# Editing a nanobody against a DUF6036 protein

The target is a bacterial DUF6036 domain-containing protein.

Target sequence: MLPDLPRLAEHLAAEGLRYVLVGGLAVMIHGGTRITQDADIAVAFDLENRRRLVEALRPLNPRPMRLASGAAWEWDEKRIRAPWTIFATDAGRLDLIVRLPGVDDGFEGLYQRSEWREADGVRVRLASIDDLLAMKREADRDKDRDDVRQLRAIQRILNEG

Starting nanobody, numbered sequentially rather than by an antibody scheme: EVQLVESGGGLVQPGGSLRLSCAASGRTDSITIVGWYRQAPGKGRELVAGIVVSNGDTGYADSVKGRFTISRDNAKNTLYLQMNSLRPEDTAVYYCAFYEQLLRGGYYVLTVYWGQGTLVTVSS

Backbone model:
């Protein structure tokens, strides 16, 4: 499922919330062409940021991908866990990523190198191409290798212009 | 700058079939991905199927694999969704979406164009 980016970005714009868009959707915003089913966001793991994330996402009705019949469910900051957690939301599947393989200086370095980008009429905090390359080389699946090829081609185009 | 018009929705019984069409007009030379989304009552909009324009690669939601087929006719700028073996849970408003990616000012800009939607109801 391609996520509802404008709806997701609207809620992620909450004041003080720190995240970086990564993964296949970030590749697409940089100019890549791949159909992806998830929105992947890296998030700061401190308690205050997790609380802000919980409140920002509450209108999107986050829920586990599978919940046993009759099981209680409560959306709170304890649901955001390392290395990552994935939720179904009204804006699509959302992967909240805490551990960042390939990014040695962690979330803070990823965030410092990221930038605000307008995409589809909304602002998103977008990972740098270099950080996306680093993370995808660590994953090294077929789709990640294709993303690496596309990102390198894009990077060359942008550097020449 | 792209206008999209969906058609082909309607009422159908479970197990039935429908074919949706999305006619595109305007400038489509920068469109890189085309696809179908749906939104059921009380739920968010979800992808049903998509095509990468440059190479024809397709992707499908798990819930529709094997039952739905996306295709397009480049000559007519028309996107199709063949929906077979329909189930009540397929009831939704179906939207086509065209993704534009343009290089501007040193980076790519993503714009998504949406149609108005066509209602599909699957009920006995």
């Amino acid at each position: 499922m391609l996520p509802d980016l404008p709806r997701l970005a609207e809620h992620l714009a909450a004041e003080g919330l720190r995240y970086v868009l990564v993964g296949g959707l970030a590749v697409m915003i940089h100019g890549g062409t791949r159909i992806t089913q998830d929105a992947d966001i890296a998030v700061a793991f401190d308690l205050e940021n997790r609380r802000r994330l919980v409140e920002a996402l509450r209108p999107l009705n986050p829920r586990p991908m599978r919940l046993a019949s009759g099981a209680a469910w409560e959306w709170d900051e304890k649901r955001i866990r390392a290395p990552w957690t994935i939720f179904a939301t009204d804006a699509g599947r959302l992967d909240l990523i805490v551990r960042l393989p390939g990014v040695d200086d962690g979330f803070e370095g990823l965030y410092q190198r990221s930038e605000w980008r307008e995409a589809d009429g909304v602002r998103v905090r977008l990972a740098s191409i270099d950080d996306l390359l680093a993370m995808k080389r660590e994953a090294d699946r077929d789709k990640d290798r294709d993303d690496v090829r596309q990102l390198r081609a894009i990077q060359r185009i942008l550097n020449e212009g | 700058e792209v206008q999209l018009v969906e058609s082909g929705g309607g009422l159908v019984q479970p197990g039935g079939s429908l074919r949706l069409s999305c006619a595109a007009s305007g400038r489509t030379d920068s469109i890189t991905i085309v696809g179908w989304y749906r939104q059921a009552p009380g739920k968010g909009r979800e992808l049903v199927a998509g095509i990468v324009v440059s190479n024809g690669d397709t992707g499908y939601a798990d819930s529709v694999k094997g039952r739905f087929t996306i295709s397009r006719d480049n000559a007519k700028n028309t996107l199709y969704l063949q929906m077979n073996s329909l189930r009540p849970e397929d009831t939704a408003v179906y939207y086509c979406a065209f993704y534009e990616q343009l290089l501007r000012g040193g980076y790519y800009v993503l714009t998504v164009y949406w149609g108005q939607g066509t209602l599909v109801t699957v009920s006995s």

All structures and binding outcomes here are computed, and none is measured.

1. The starting nanobody is our first template, the design to edit and compare against. In its CDR3, L103 grazes target I157 and L158, while Y108 rests against target H30, G31 and I154. How would you rate L103E/Y108Q? Very harmful, the prediction says. The mutant has no reliable docked position, probably because a charged and a polar side chain suit this largely hydrophobic patch poorly.

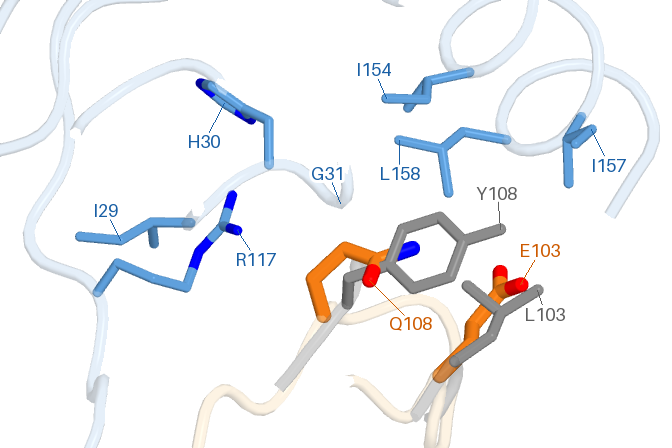
L103E/Y108Q is overlaid on the template near target H30, I154, I157 and L158, with old side chains gray, new ones orange and target residues blue. Only one of the repeated predictions is pictured each time, with dashes for its possible hydrogen bonds; the text goes by what most predictions agree on, which may be fewer bonds.

2. Binder G59 in CDR2 just reaches target I35, and Y107 in CDR3 lies against target R117. Does G59S/Y107F make the binder stick better? No, predicted binding is far worse, and no convincing complex forms. The tyrosine hydroxyl may matter beside the arginine, or serine may fit badly, but the pair cannot tell us which.

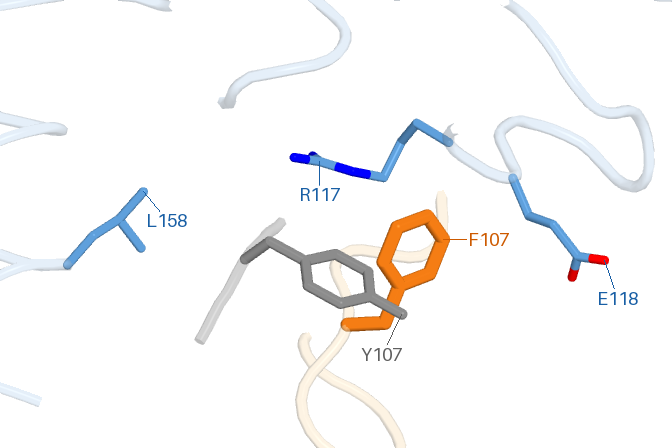
Y107F is overlaid on the template near target R117, E118 and L158.

3. Binder S54 has no lasting target contact, while Y108 meets target H30, G31 and I154. Would S54D/Y108F make binding worse or better? Neither, in the model, so the template stays. F108 keeps those contacts and adds target I157 and L158, but binder Y60 loses its backbone hydrogen bond to target Q37. The gain and loss may cancel.

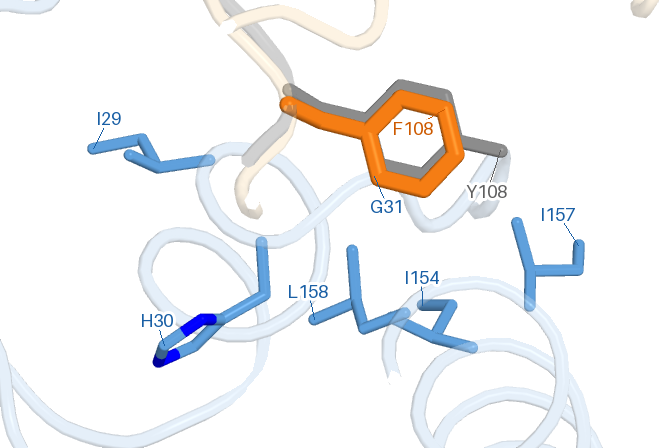
Y108F is shown with target H30, G31, I154, I157 and L158.

4. Binder V34 in CDR1 has no regular partner on the target, and Y108 still sits against target H30, G31 and I154. What is your verdict on V34M/Y108F? Beneficial, by prediction, and this mutant becomes the template. F108 again reaches target I157 and L158, whose greasy side chains plausibly welcome a ring without a hydroxyl. M34 gains no stable contact. Either it helps indirectly, or S54D masked a benefit of F108 in the previous mutant.

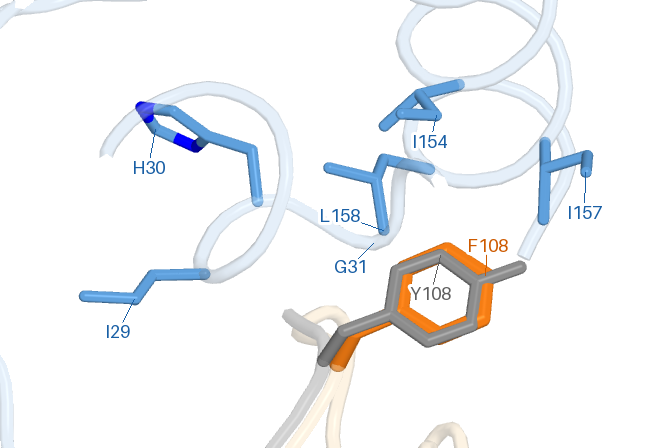
Y108F appears among target H30, G31, I154, I157 and L158.

5. Binder G35 makes no persistent contact. L110 in CDR3 leans on target M28 and shares a backbone-to-backbone hydrogen bond with target D120. Does G35D/L110F improve binding? No, it is predicted to be much worse, with no dependable pose. Aspartate may put charge where there is little room, or phenylalanine may be too bulky.

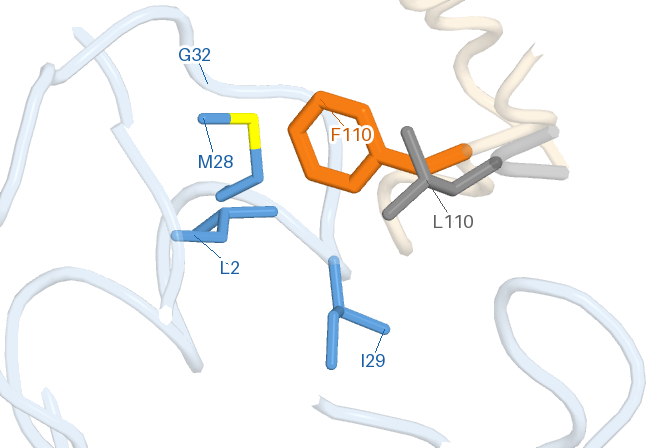
L110F is overlaid on the template near target L2, M28 and I29.

6. Binder G35 lacks a consistent target partner, and T111 only brushes target D120. Would G35L/T111A weaken binding or strengthen it? Weaken it greatly, according to the model. L35 grazes target I35, binder I33 also gains contact there, and A111 no longer reliably meets the target. These small shifts do not explain so large a drop.

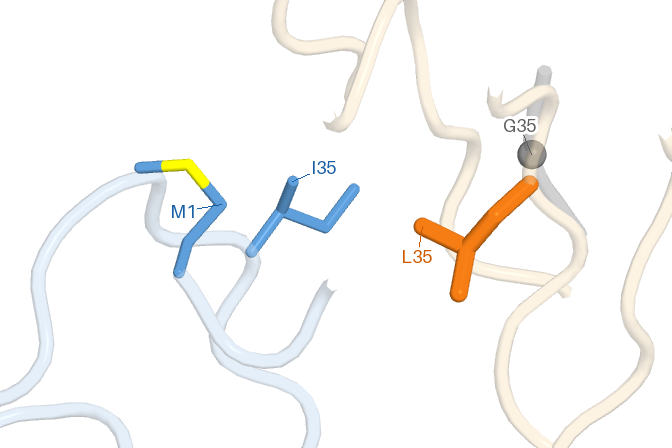
G35L is shown with target M1 and I35.

7. Binder F108 covers target H30, G31, I154, I157 and L158, while L110 touches target M28 and bonds to the D120 backbone. How does F108S/L110F rate? Very harmful to predicted binding. The mutant cannot be placed with confidence. Serine is probably too small and polar to replace the ring, though L110F may share the blame.

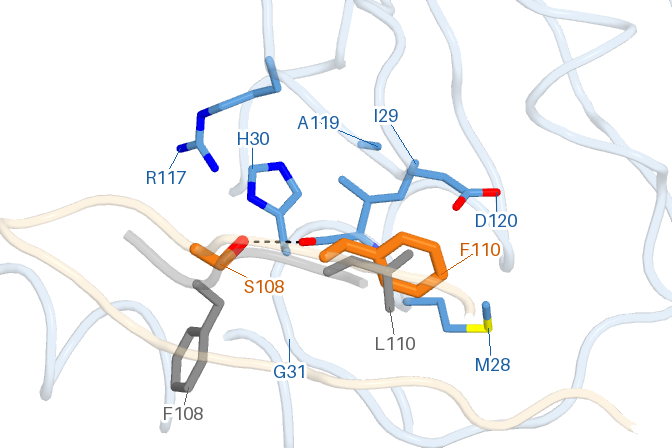
F108S/L110F is shown with target M28, H30, G31 and D120.

8. Binder I33 in CDR1 contacts target M28 and T33, and V52 in CDR2 contacts target T33 and I35. Does I33T/V52Q give a better grip? Yes, predicted binding improves, and both edits enter the template. Binder T33 hydrogen-bonds to the backbone of target T33 and rests on target I35. Q52 both touches and hydrogen-bonds to target T33, while binder L47 and Y99 gain contact with target I35. This target loop seems to reward polar partners that supply bonds the old hydrocarbon side chains could not.

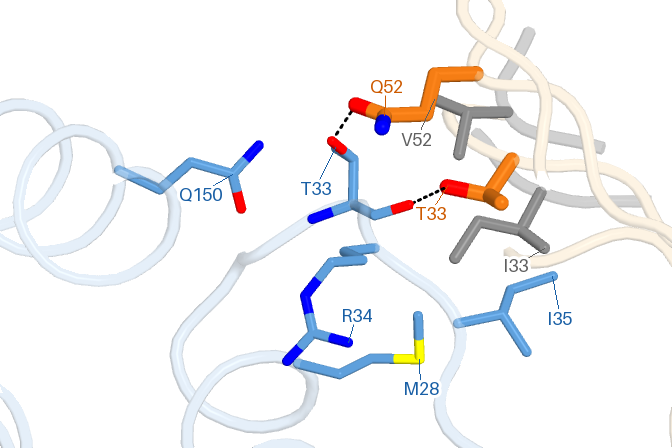
I33T/V52Q is shown with target M28, T33, R34, I35 and Q150.

9. In this template, binder L110 keeps only its backbone bond to target D120, which T111 lightly touches. Would L110E/T111S leave binding worse or better? Far worse, as computed, with no trustworthy pose. A glutamate near the acidic D120 could be repelled, although the serine's effect cannot be separated.

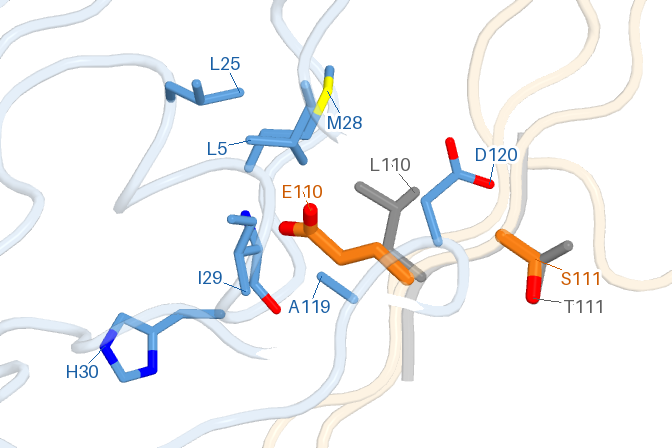
L110E/T111S is overlaid on the template near target M28, A119 and D120.

10. Binder L110 and V112 both make backbone hydrogen bonds with target D120, and V112 also presses against it. How would you judge L110K/V112F? Strongly harmful, the model suggests, and it finds no clear docking arrangement. A positive charge at 110 does not help in this pairing either, so leucine's hydrophobic shape may be what counts. The larger F112 could also disturb the backbone bonds.

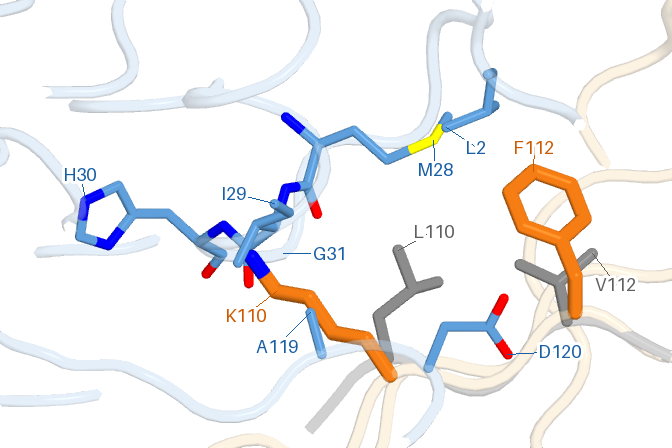
L110K/V112F is overlaid on the template near target L2, M28 and D120.

11. Neither S54 nor G59 in the binder's CDR2 now holds a steady contact. Does S54G/G59M help the binder stick? Yes, modelled binding improves, and this mutant is the new template. M59 lies against target Q37, while G54 still has no regular partner. The long, flexible methionine probably bridges a gap, though glycine might also help by easing the loop's turn.

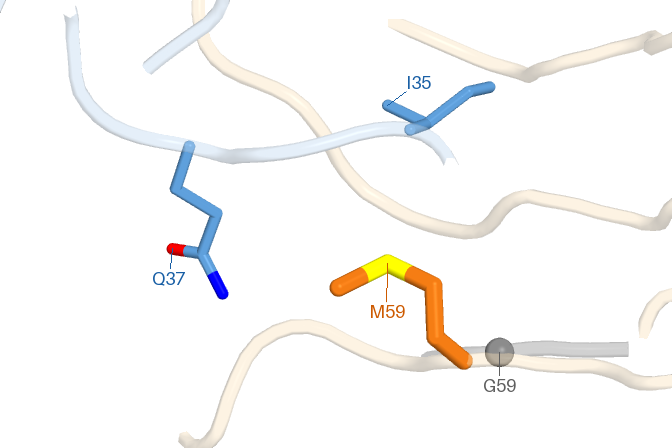
G59M is shown with target I35 and Q37.

12. Binder T33 bonds to the backbone of target T33 and touches target T33 and I35. Q52 now hydrogen-bonds to target T33 and Q150 and lies along target T33 and R34. Would T33I/Q52V make binding worse or better? Worse, by prediction, so the template stands. Both restored residues touch target T33 and I35, and I33 reaches target M28, but their hydrogen bonds are gone. Binder Y37 gains target M1, while binder T32 and L47 lose target T33 and I35, respectively. Hydrophobic contact apparently cannot replace the polar bonds.

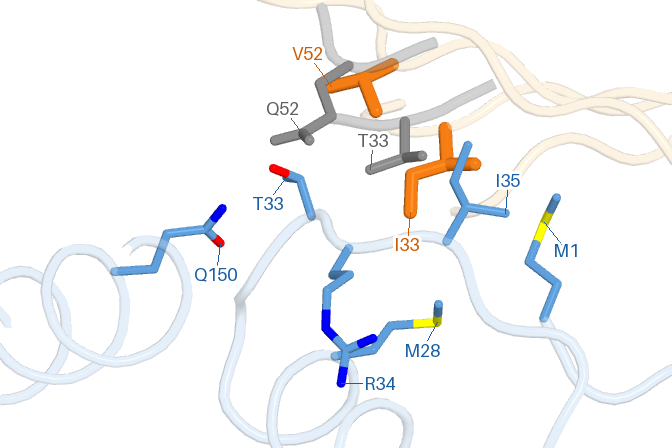
T33I/Q52V is shown with target M28, T33, R34, I35 and Q150.

13. Start again from binder T33 and Q52, which together engage target T33, R34, I35 and Q150. What rating does T33I/Q52I deserve? Very harmful, in the prediction. Both isoleucines touch target T33 and I35 without hydrogen-bonding. This mutant differs from the previous one only at 52, so isoleucine's extra branched bulk may explain the steeper fall.

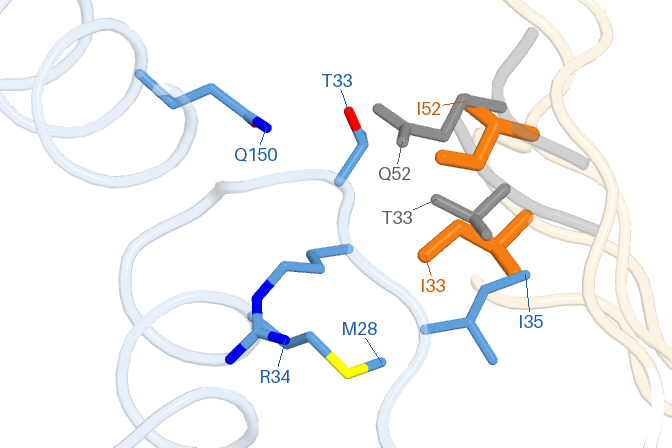
T33I/Q52I is shown with target T33, R34, I35 and Q150.

14. Binder G106 skims target L158, and L110 pairs its backbone with that of target D120. Does G106L/L110Q tighten binding? No, it is expected to be far weaker, and no credible pose emerges. CDR3 may need glycine's flexibility, leucine's nonpolar character at 110, or both.

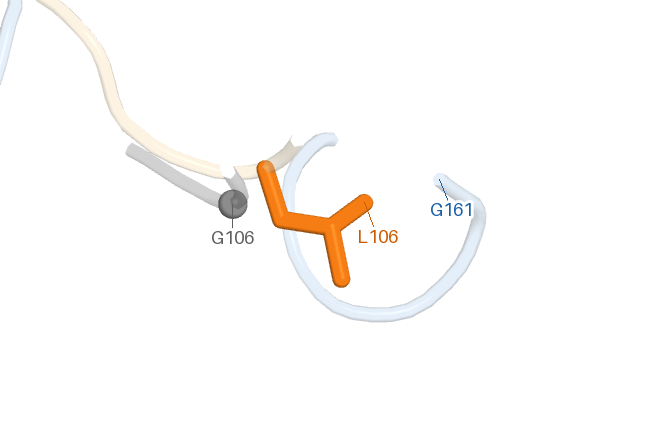
G106L is overlaid on the template near target G161.

15. Binder V109 has no sustained target contact, while L110 holds its backbone bond to target D120. Would V109S/L110E hurt binding or help it? Hurt it badly, the model predicts, leaving the binder's placement uncertain. Making two neighboring hydrophobic residues polar may unsettle the loop, and glutamate may again be repelled by target D120.

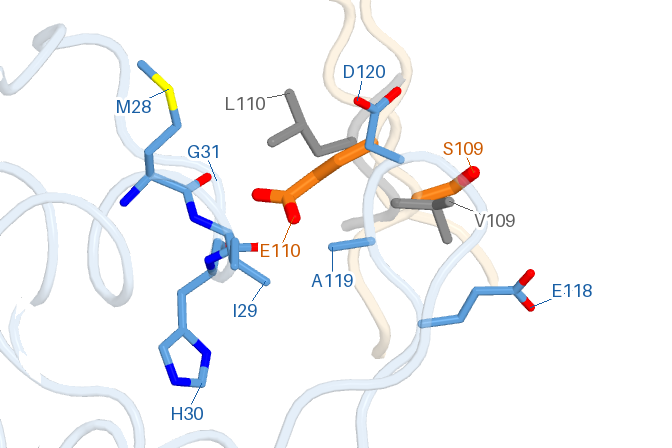
V109S/L110E is overlaid on the template near target M28, E118 and D120.

The best design is mutant 11, which carries I33T/V34M/V52Q/S54G/G59M/Y108F. It is predicted to bind far better than the starting nanobody, with a confidently modelled interface.

Final sequence: EVQLVESGGGLVQPGGSLRLSCAASGRTDSITTMGWYRQAPGKGRELVAGIQVGNGDTMYADSVKGRFTISRDNAKNTLYLQMNSLRPEDTAVYYCAFYEQLLRGGYFVLTVYWGQGTLVTVSS

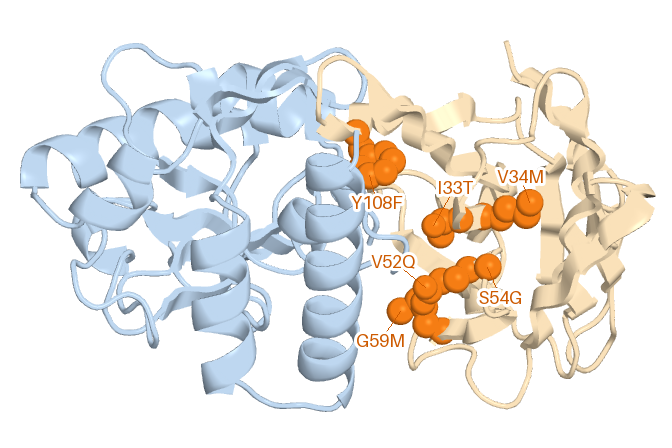
The whole final complex has the target in pale blue, the binder in pale orange and the side chains that differ from the start as orange spheres.

What does this target want from a binder? Along its T33 to Q37 loop, the predictions favor hydrogen-bonding side chains at binder 33 and 52. Threonine and glutamine are the best-supported pair of edits, since undoing them lowers predicted binding. Binder T32, L47, Y99 and a long M59 add packing along the same loop. M34 and G54 accompany improvements, but their own contributions are unknown.

In CDR3, the predictions favor an aromatic ring at 108, spanning target H30, G31 and the helical residues I154, I157 and L158. The favored designs also keep Q101 bonded to the backbone of target M28 and G32, Y107 against target R117, and aliphatic L110 and V112 making backbone bonds with target D120.

The predictions argue against a hydrophobic pair at binder 33 and 52, a polar nonaromatic residue at 108, and replacing G35 or L110. Every mutant that changes L110 fares far worse, although each carries a second edit, so these cautions rest on recurring patterns rather than isolated effects.